The target is a DUF1364 domain-containing protein from Burkholderiales.

Target sequence: MTARLIGIPKPQTFRSEKLRRAVATLPCQACGRSGSTQAAHANMGKGMGIKASDALVAALCTKCHSELDQGGKMSKVARREFEAEMVLKTYVALIEAGVIGVLK

Starting nanobody, with residues numbered sequentially along each chain: QVQLQESGGGLVQAGGSLRLSCVASGRSISLFVMVWFRQAPGKERKFVAAIYGGRTLYAESVKGRFTISRDNAKNTVHLQMNSLKPEDTAVYYCHSLDTDEVIAYWGKGTQVTVSS

A model of the two together, with the target as the first chain:
Amino acid sequence: MTARLIGIPKPQTFRSEKLRRAVATLPCQACGRSGSTQAAHANMGKGMGIKASDALVAALCTKCHSELDQGGKMSKVARREFEAEMVLKTYVALIEAGVIGVLK
Amino acid sequence: QVQLQESGGGLVQAGGSLRLSCVASGRSISLFVMVWFRQAPGKERKFVAAIYGGRTLYAESVKGRFTISRDNAKNTVHLQMNSLKPEDTAVYYCHSLDTDEVIAYWGKGTQVTVSS
């Protein structure tokens, strides 16, 4: 193996309680509310109860999380786009907080 | 395994422009989350810009001045930095997340220095 310029890869299985606690400290990435933020797993075409990687979570308050889970008034396409945006915002916030294993 | 190499840093006067590149090797980054961070001396690392699929996100301090883009044919992410200010002085780091393997990678960084 040639070690030219490297980031240090670490395998991640994101079922970490540490990650969930870190997400709880973030403001909701949809509405900005603090104090009730939860890790909402994006619905990536899997059935309910099948969780995606924790790297694909959205930090959403209880209200925004419930609205996303219940299907609301968004089309399927709009919902998937919203989920992707929330996941991206959450990932960046976790890296800046120094919490997620992606810093490893 | 992915390896990231940044380039394009240097010394530039305030108001000038630089274009950073981050070349990836090992695997295609077309479906990765790609992020630029920067770290000024004695400061914490700060988010600059990110791209995931067709979506981009910018720190408020760089919105309208910086543009992140991806060239999948060259397996490269760029950061076009315009209207540079002395506060943009930092080491700029490329970061990637392989969303399938859930593995993150960091480059070694490239220095950007903006003089007044």
């Amino acid at each position: 193996m040639t070690a030219r310029l490297i980031g240090i890869p670490k395998p991640q299985t994101f079922r970490s309680e540490k990650l969930r606690r870190a997400v709880a400290t973030l403001p909701c990435q949809a509405c900005g509310r603090s104090g009730s933020t939860q890790a909402a797993h994006a619905n990536m075409g899997k059935g309910m109860g099948i969780k995606a990687s924790d790297a694909l979570v959205a930090a959403l308050c209880t209200k925004c999380h419930s609205e996303l889970d219940q299907g609301g008034k968004m089309s399927k396409v709009a919902r998937r786009e919203f989920e992707a945006e929330m996941v991206l915002k959450t990932y960046v916030a976790l890296i800046e907080a120094g919490v997620i294993g992606v810093l490893k | 395994q992915v390896q990231l190499q940044e380039s394009g840093g240097g010394l530039v006067q305030a108001g000038g422009s630089l274009r950073l590149s981050c070349v990836a090797s090992g695997r295609s980054i077309s479906l990765f989350v790609m992020v630029w961070f920067r770290q000024a001396p004695g400061k914490e690392r700060k988010f600059v810009a990110a791209i995931y699929g067709g979506r981009t996100l910018y720190a408020e301090s760089v919105k309208g001045r910086f543009t992140i883009s991806r060239d999948n044919a060259k397996n490269t992410v760029h950061l076009q930095m315009n209207s540079l200010k002395p506060e943009d002085t930092a080491v700029y780091y490329c970061h990637s997340l392989d969303t399938d393997e859930v593995i993150a990678y960091w480059g070694k960084g490239t220095q950007v220095t903006v003089s007044s």

All structures and effects on binding here come from a structure prediction model, so they are presumably reasonable guesses rather than measurements.

## Mutant 1: Y52T/L97D

The binder's Tyr52, in CDR2, rests on target Leu88, and its Leu97, in CDR3, on target Tyr91. Grafting Y52T/L97D onto the starting design, our first baseline, greatly loosens its predicted grip. The model finds no reliable pose. Both mutations remove hydrophobic surface, so either could be responsible.

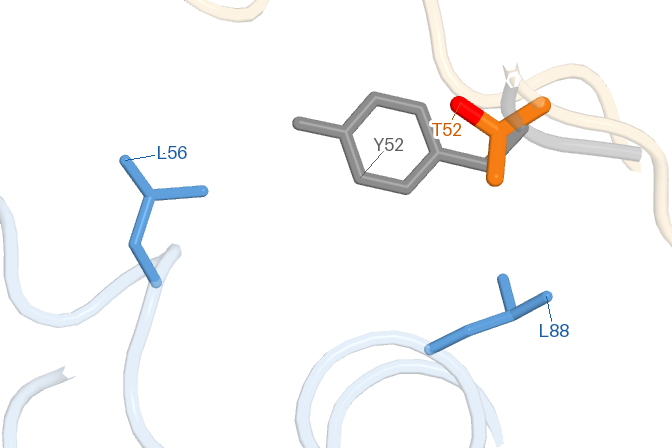
Y52T on the baseline's pose near target Leu56 and Leu88, with the old side chain gray, the new one orange and target residues blue. Here and below, any dashes link polar atoms that lie close in one sampled model; the discussion ignores those that don't recur across predictions.

## Mutant 2: Y52D/E101R

Tyr52 again gives up its ring beside target Leu88, while CDR3's Glu101, which has no lasting contact, reverses charge. Predicted affinity falls far below the baseline's, and the pose becomes uncertain. Burying aspartate against leucine is plausibly costly, though E101R may contribute.

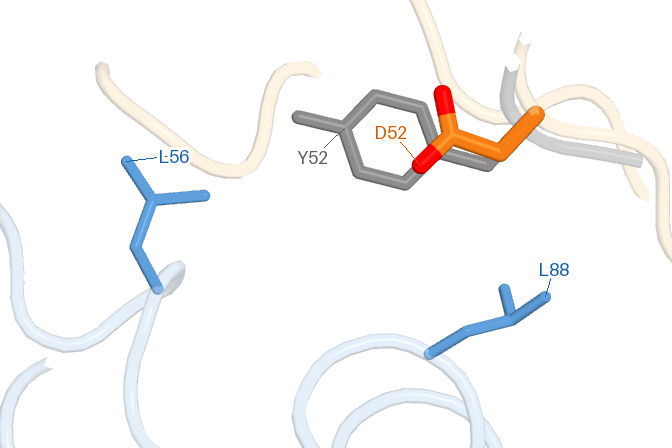
Y52D on the baseline's pose, near target Leu56 and Leu88.

## Mutant 3: H95K/L97I

CDR3's His95 hydrogen-bonds to target Tyr91 and lies against it and Ile95; Leu97 also meets Tyr91. Per the model, H95K/L97I probably lowers affinity sharply. No trustworthy pose emerges. Lysine may be a poor substitute for histidine's compact ring, but the pair prevents assigning blame.

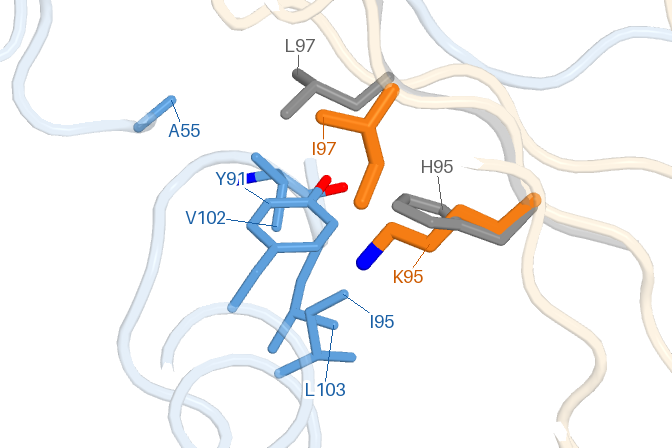
H95K/L97I on the baseline's pose, near target Ala55, Tyr91 and Ile95.

## Mutant 4: R55K

CDR2's Arg55 forms salt bridges with target Glu81 and Glu85. R55K leaves the predicted complex about as stable, so the baseline stays. In a shifted pose, lysine touches both glutamates but bridges only to Glu85, suggesting that the Glu81 bridge matters little.

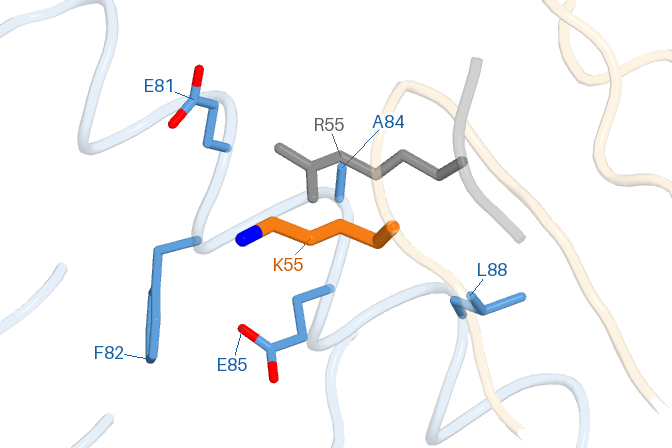
R55K beside target Glu81 and Glu85.

## Mutant 5: Y52F/V102G

Tyr52 leans on target Leu88, and the binder's Val102, in CDR3, on target Phe14. Grafting on Y52F/V102G tightens the predicted grip, making this the new baseline.

The pose shifts, and Phe52 nestles among target Met44, Leu56, Ala84, Val87 and Leu88, while Gly102 only grazes target Phe14 and Ala55. In the framework, Trp106 gains contact with target Val102 and Phe47 loses a backbone hydrogen bond to target Glu96. Shedding the hydroxyl may let the ring settle into this hydrophobic pocket, though the glycine could also help.

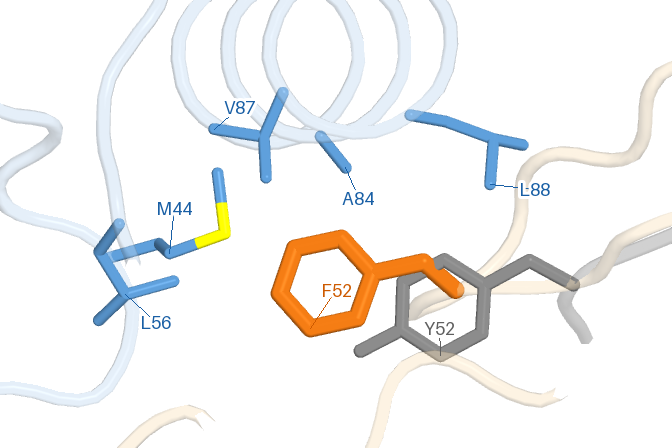
Y52F among target Met44, Leu56, Ala84, Val87 and Leu88.

## Mutant 6: L97K

Leu97 now touches target Ala55 as well as Tyr91. With L97K, predicted affinity is diminished versus the baseline. The pose moves, and lysine keeps only Tyr91, although binder Leu31 picks up target Ile50. A charged tip probably suits this nonpolar spot poorly.

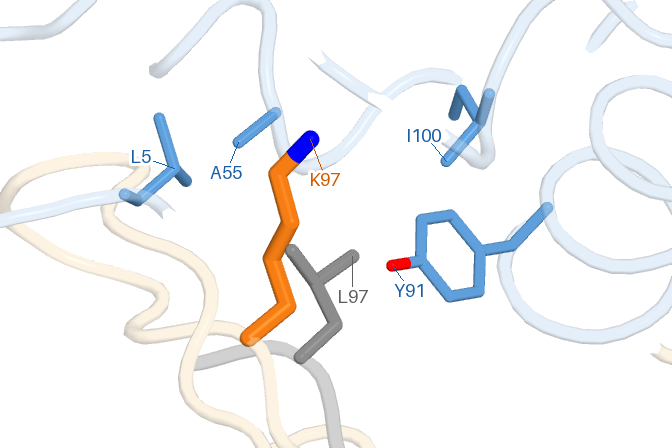
L97K near target Ala55 and Tyr91.

## Mutant 7: R55K/L97I

Arg55 lies along target Glu81, Ala84 and Glu85, bridging to the last, and Leu97 spans target Ala55 and Tyr91. The model suggests that R55K/L97I lowers affinity.

Lys55 preserves arginine's contacts, but the pose shifts, Ile97 loses target Ala55, and binder Val33 leaves Tyr91. Since R55K alone was neutral earlier, isoleucine's branching near the backbone is the likelier problem.

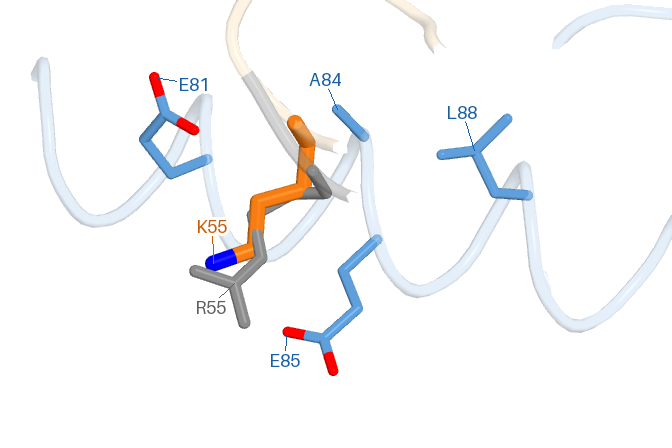
R55K beside target Glu81, Ala84 and Glu85.

## Mutant 8: R55A

This mutation trims away Arg55's side chain, which reaches target Glu81 and Ala84 and pairs with Glu85. R55A is predicted to stabilize the complex and becomes the baseline.

The binder's Ala55 sits against target Ala84 and Glu85 in an adjusted pose. Exposed salt bridges often yield little, because water competes for the charges, and a short side chain may fit here more easily than arginine or lysine.

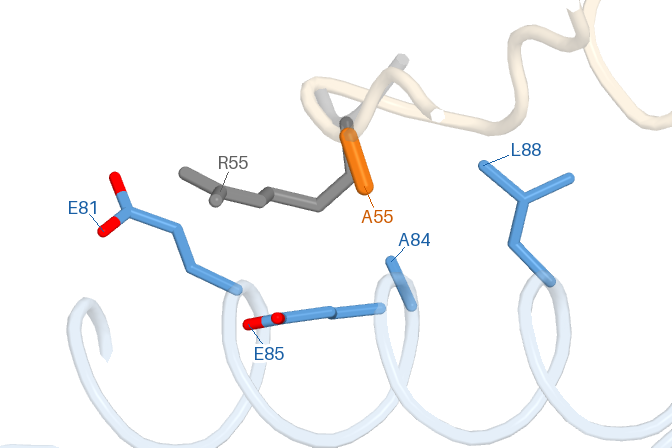
R55A beside target Glu81, Ala84 and Glu85.

## Mutant 9: L97F/G102A

In this baseline, Leu97 contacts only target Tyr91, and Gly102 skims target Phe14 and Ala55. Adding L97F/G102A leaves the predicted grip essentially unchanged, and neither mutation is kept. Phe97 extends to target Ala55 and Ala102 meets Phe14, but these added contacts bring no evident benefit.

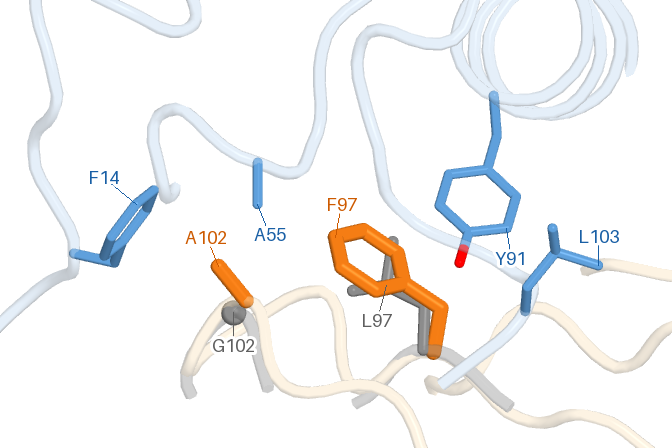
L97F/G102A near target Phe14, Ala55 and Tyr91.

## Mutant 10: V33I/A50F

CDR1's Val33 touches target Tyr91, and CDR2's Ala50 touches target Leu88. Predicted affinity with V33I/A50F is far below the baseline's. The model cannot place the binder with confidence. Both side chains grow, and the much larger phenylalanine may crowd the target's helix.

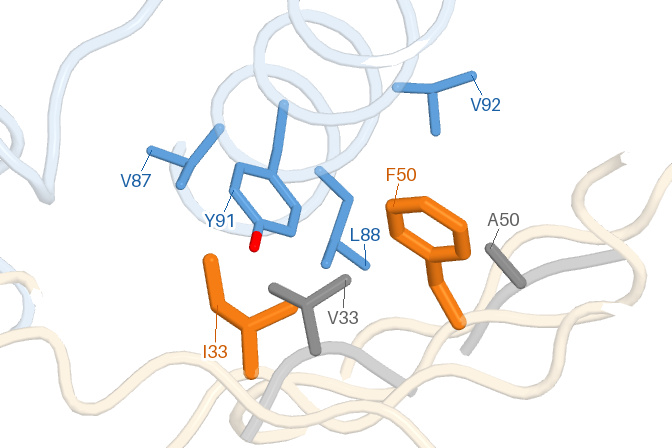
V33I/A50F near target Leu88, Tyr91 and Val92.

## Mutant 11: L97F/E101T

Leu97 rests on target Tyr91, while Glu101 just brushes target Phe14. According to the model, L97F/E101T probably boosts affinity, and both mutations enter the baseline.

Phe97 spans target Ala55 and Tyr91, and Thr101 remains peripheral. The ring made the same contacts in mutant 9 without a gain, so its partner mutation seems to matter: removing Glu101's charge may help, or G102A may have masked a benefit.

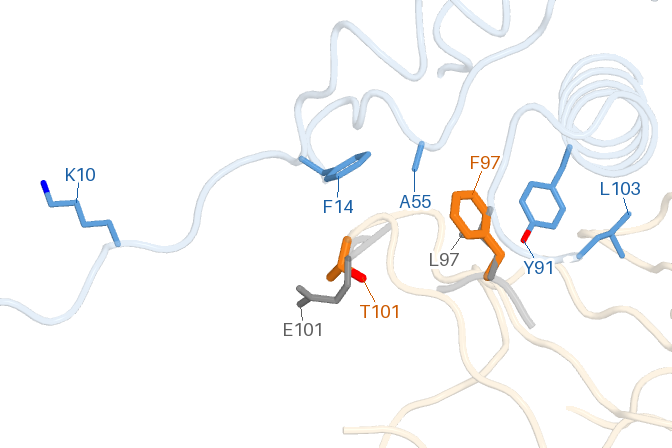
L97F/E101T near target Phe14, Ala55 and Tyr91.

## Mutant 12: L57K/D100E

CDR2's Leu57 covers target Leu88, Lys89 and Val92, and CDR3's Asp100 makes a backbone hydrogen bond with target Ser53. L57K/D100E stabilizes the modelled complex and is carried forward.

Lys57 keeps Leu88 and Val92, presumably through its hydrocarbon stem, but loses Lys89. Glu100 only grazes target Phe14 and Ser53, and binder Ala50 eases off Leu88. These contacts do not explain the gain.

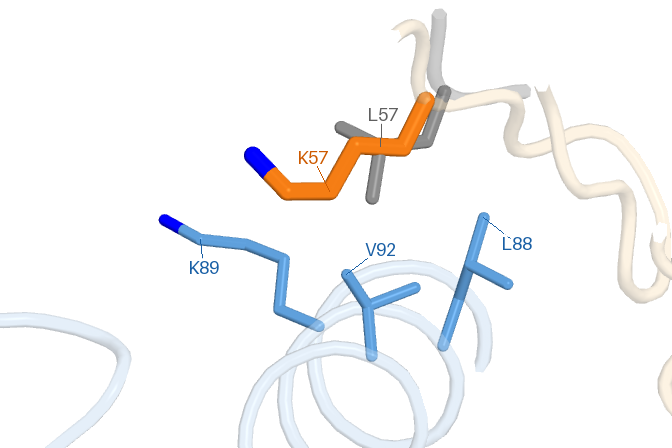
L57K beside target Leu88, Lys89 and Val92.

## Mutant 13: A50D/F52H

Ala50 lightly touches target Leu88 and Val92, and Phe52 fills the neighboring pocket. Putting A50D/F52H into the baseline greatly weakens its predicted grip. No dependable pose remains. Both mutations bring polar groups to a hydrophobic surface, where shedding their water is probably expensive.

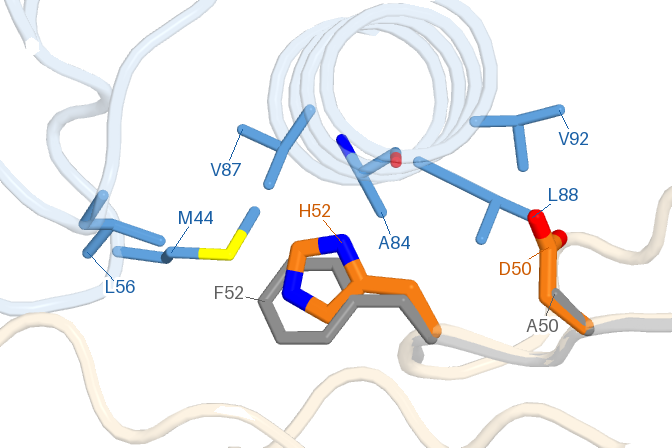
A50D/F52H on the baseline's pose, near target Met44, Leu56, Leu88 and Val92.

## Mutant 14: F52N/H95K

Phe52 occupies the pocket beside target Leu88, and His95 hydrogen-bonds to target Tyr91. With F52N/H95K, expected affinity drops steeply from the baseline. The binder's placement is again unresolved. Losing either the pocket's ring or the histidine might be enough to explain this.

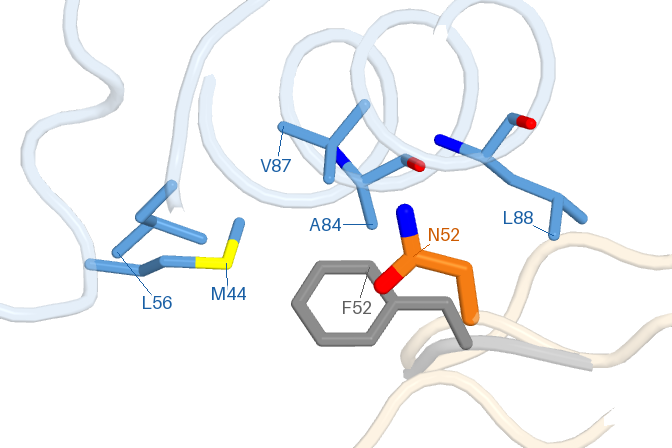
F52N on the baseline's pose, near target Met44, Leu56, Val87 and Leu88.

## Mutant 15: V33I

Val33, which touches target Tyr91, now changes alone. Per the model, V33I probably does little to affinity, and the baseline stands. Isoleucine keeps the same contact. This tolerance points to A50F as the main trouble in mutant 10, although the baseline has since changed.

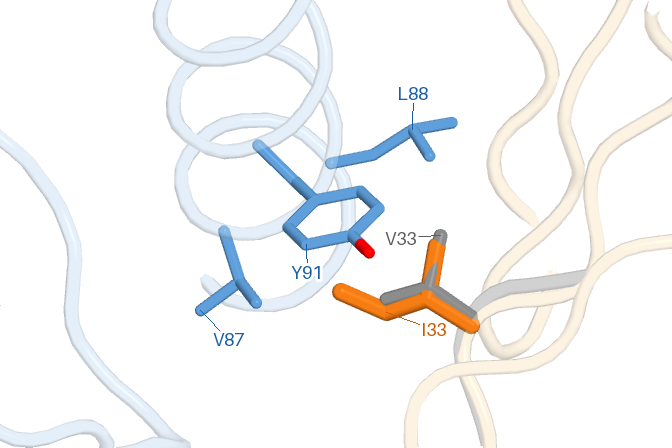
V33I near target Val87, Leu88 and Tyr91.

## Mutant 16: F52W/G102S

Phe52 sits among target Met44, Leu56, Ala84, Val87 and Leu88, and Gly102 skims target Phe14 and Ala55. F52W/G102S strongly destabilizes the predicted complex.

The pose shifts: Trp52 loses Leu88, Ser102 makes only glancing contacts, and binder Thr99 loses its backbone hydrogen bond to target Ser53. Tryptophan may be too bulky for the pocket, though serine's share is unknown.

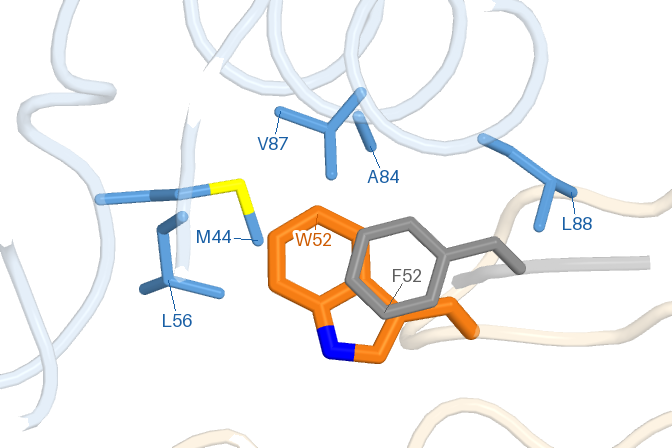
F52W among target Met44, Leu56, Ala84, Val87 and Leu88.

## Mutant 17: A104I

CDR3's Ala104 has no persistent target contact in this baseline. Grafting on A104I leaves the predicted grip about the same, so it is not kept. Ile104 reaches target Leu103, and binder Val35 and Phe47 meet target Ile95, yet the extra packing apparently adds little.

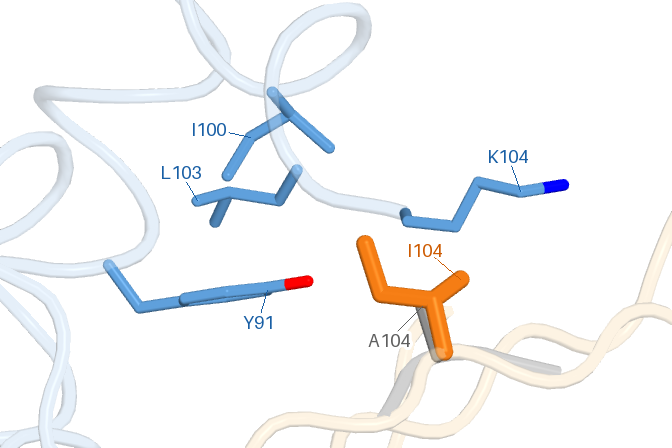
A104I near target Tyr91, Leu103 and Lys104.

## Mutant 18: I103Q

CDR3's Ile103 makes no regular contact with the target. I103Q retains roughly the baseline's predicted affinity and is not adopted. Glutamine also stays clear, which probably explains why polarity is tolerated here.

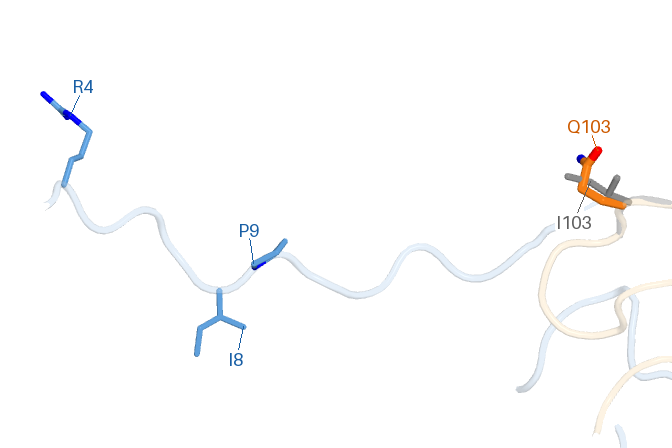
I103Q with target Arg4, Ile8 and Pro9.

## Mutant 19: F32L

CDR1's Phe32 also lacks a steady partner on the target. The model suggests that F32L hardly alters affinity, and the baseline is unchanged. Leucine finds no partner either, consistent with a position outside the interface.

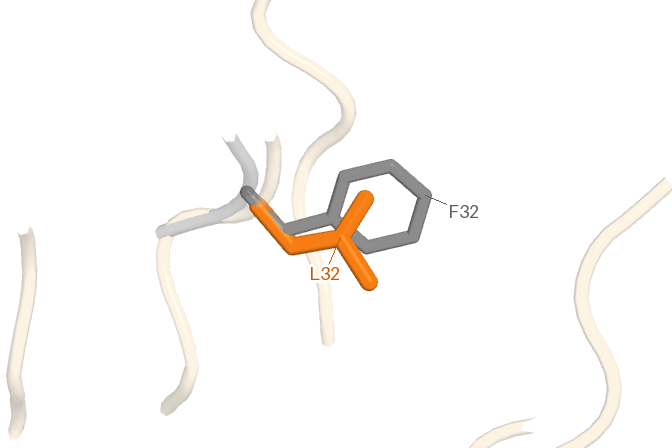
F32L, with no target residue close enough to draw.

## What the predictions favor

The best design is mutant 12, carrying Y52F/R55A/L57K/L97F/D100E/E101T/V102G. Its interface is confidently modelled, and its predicted binding is far better than the starting design's.

Final sequence: QVQLQESGGGLVQAGGSLRLSCVASGRSISLFVMVWFRQAPGKERKFVAAIFGGATKYAESVKGRFTISRDNAKNTVHLQMNSLKPEDTAVYYCHSFDTETGIAYWGKGTQVTVSS

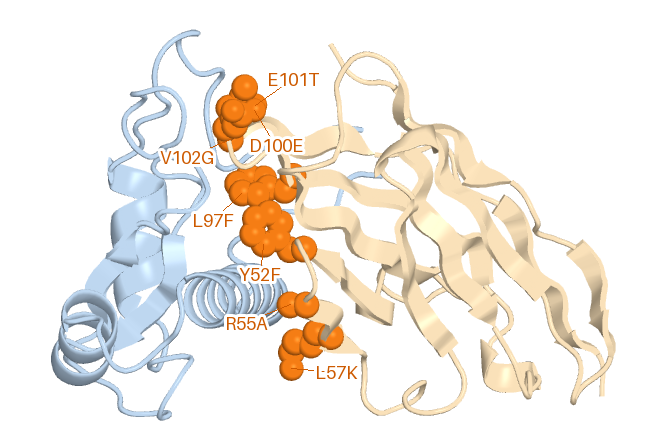
The final complex, with the target pale blue, the binder pale orange and the mutated side chains as orange spheres.

The predictions favor a largely hydrophobic face against the target's helix from Ala84 to Ile95. Phenylalanine at binder position 52 suits the pocket formed by target Met44, Leu56, Ala84, Val87 and Leu88. Target Tyr91 is the other focus, surrounded by the binder's Val33, Val35, hydrogen-bonding His95 and Phe97. Position 33 also accepts isoleucine, while position 97 appears to prefer leucine or phenylalanine.

Around these, binder position 55 does better with alanine than with a salt bridge, and position 57 accepts lysine across target Leu88 and Val92. The binder's Thr99 holds target Ser53 and Leu56, and its framework residues Phe37, Phe47 and Trp106 cover target Ile95, Val92 and Val102, respectively.

The predictions argue against lysine at binder position 97. They also discourage small or polar residues or tryptophan at 52, bulk or charge at 50, lysine at 95, and aspartate or isoleucine at 97, though these were tested only in pairs. The changes tried at binder positions 32, 103 and 104 offer no predicted gain.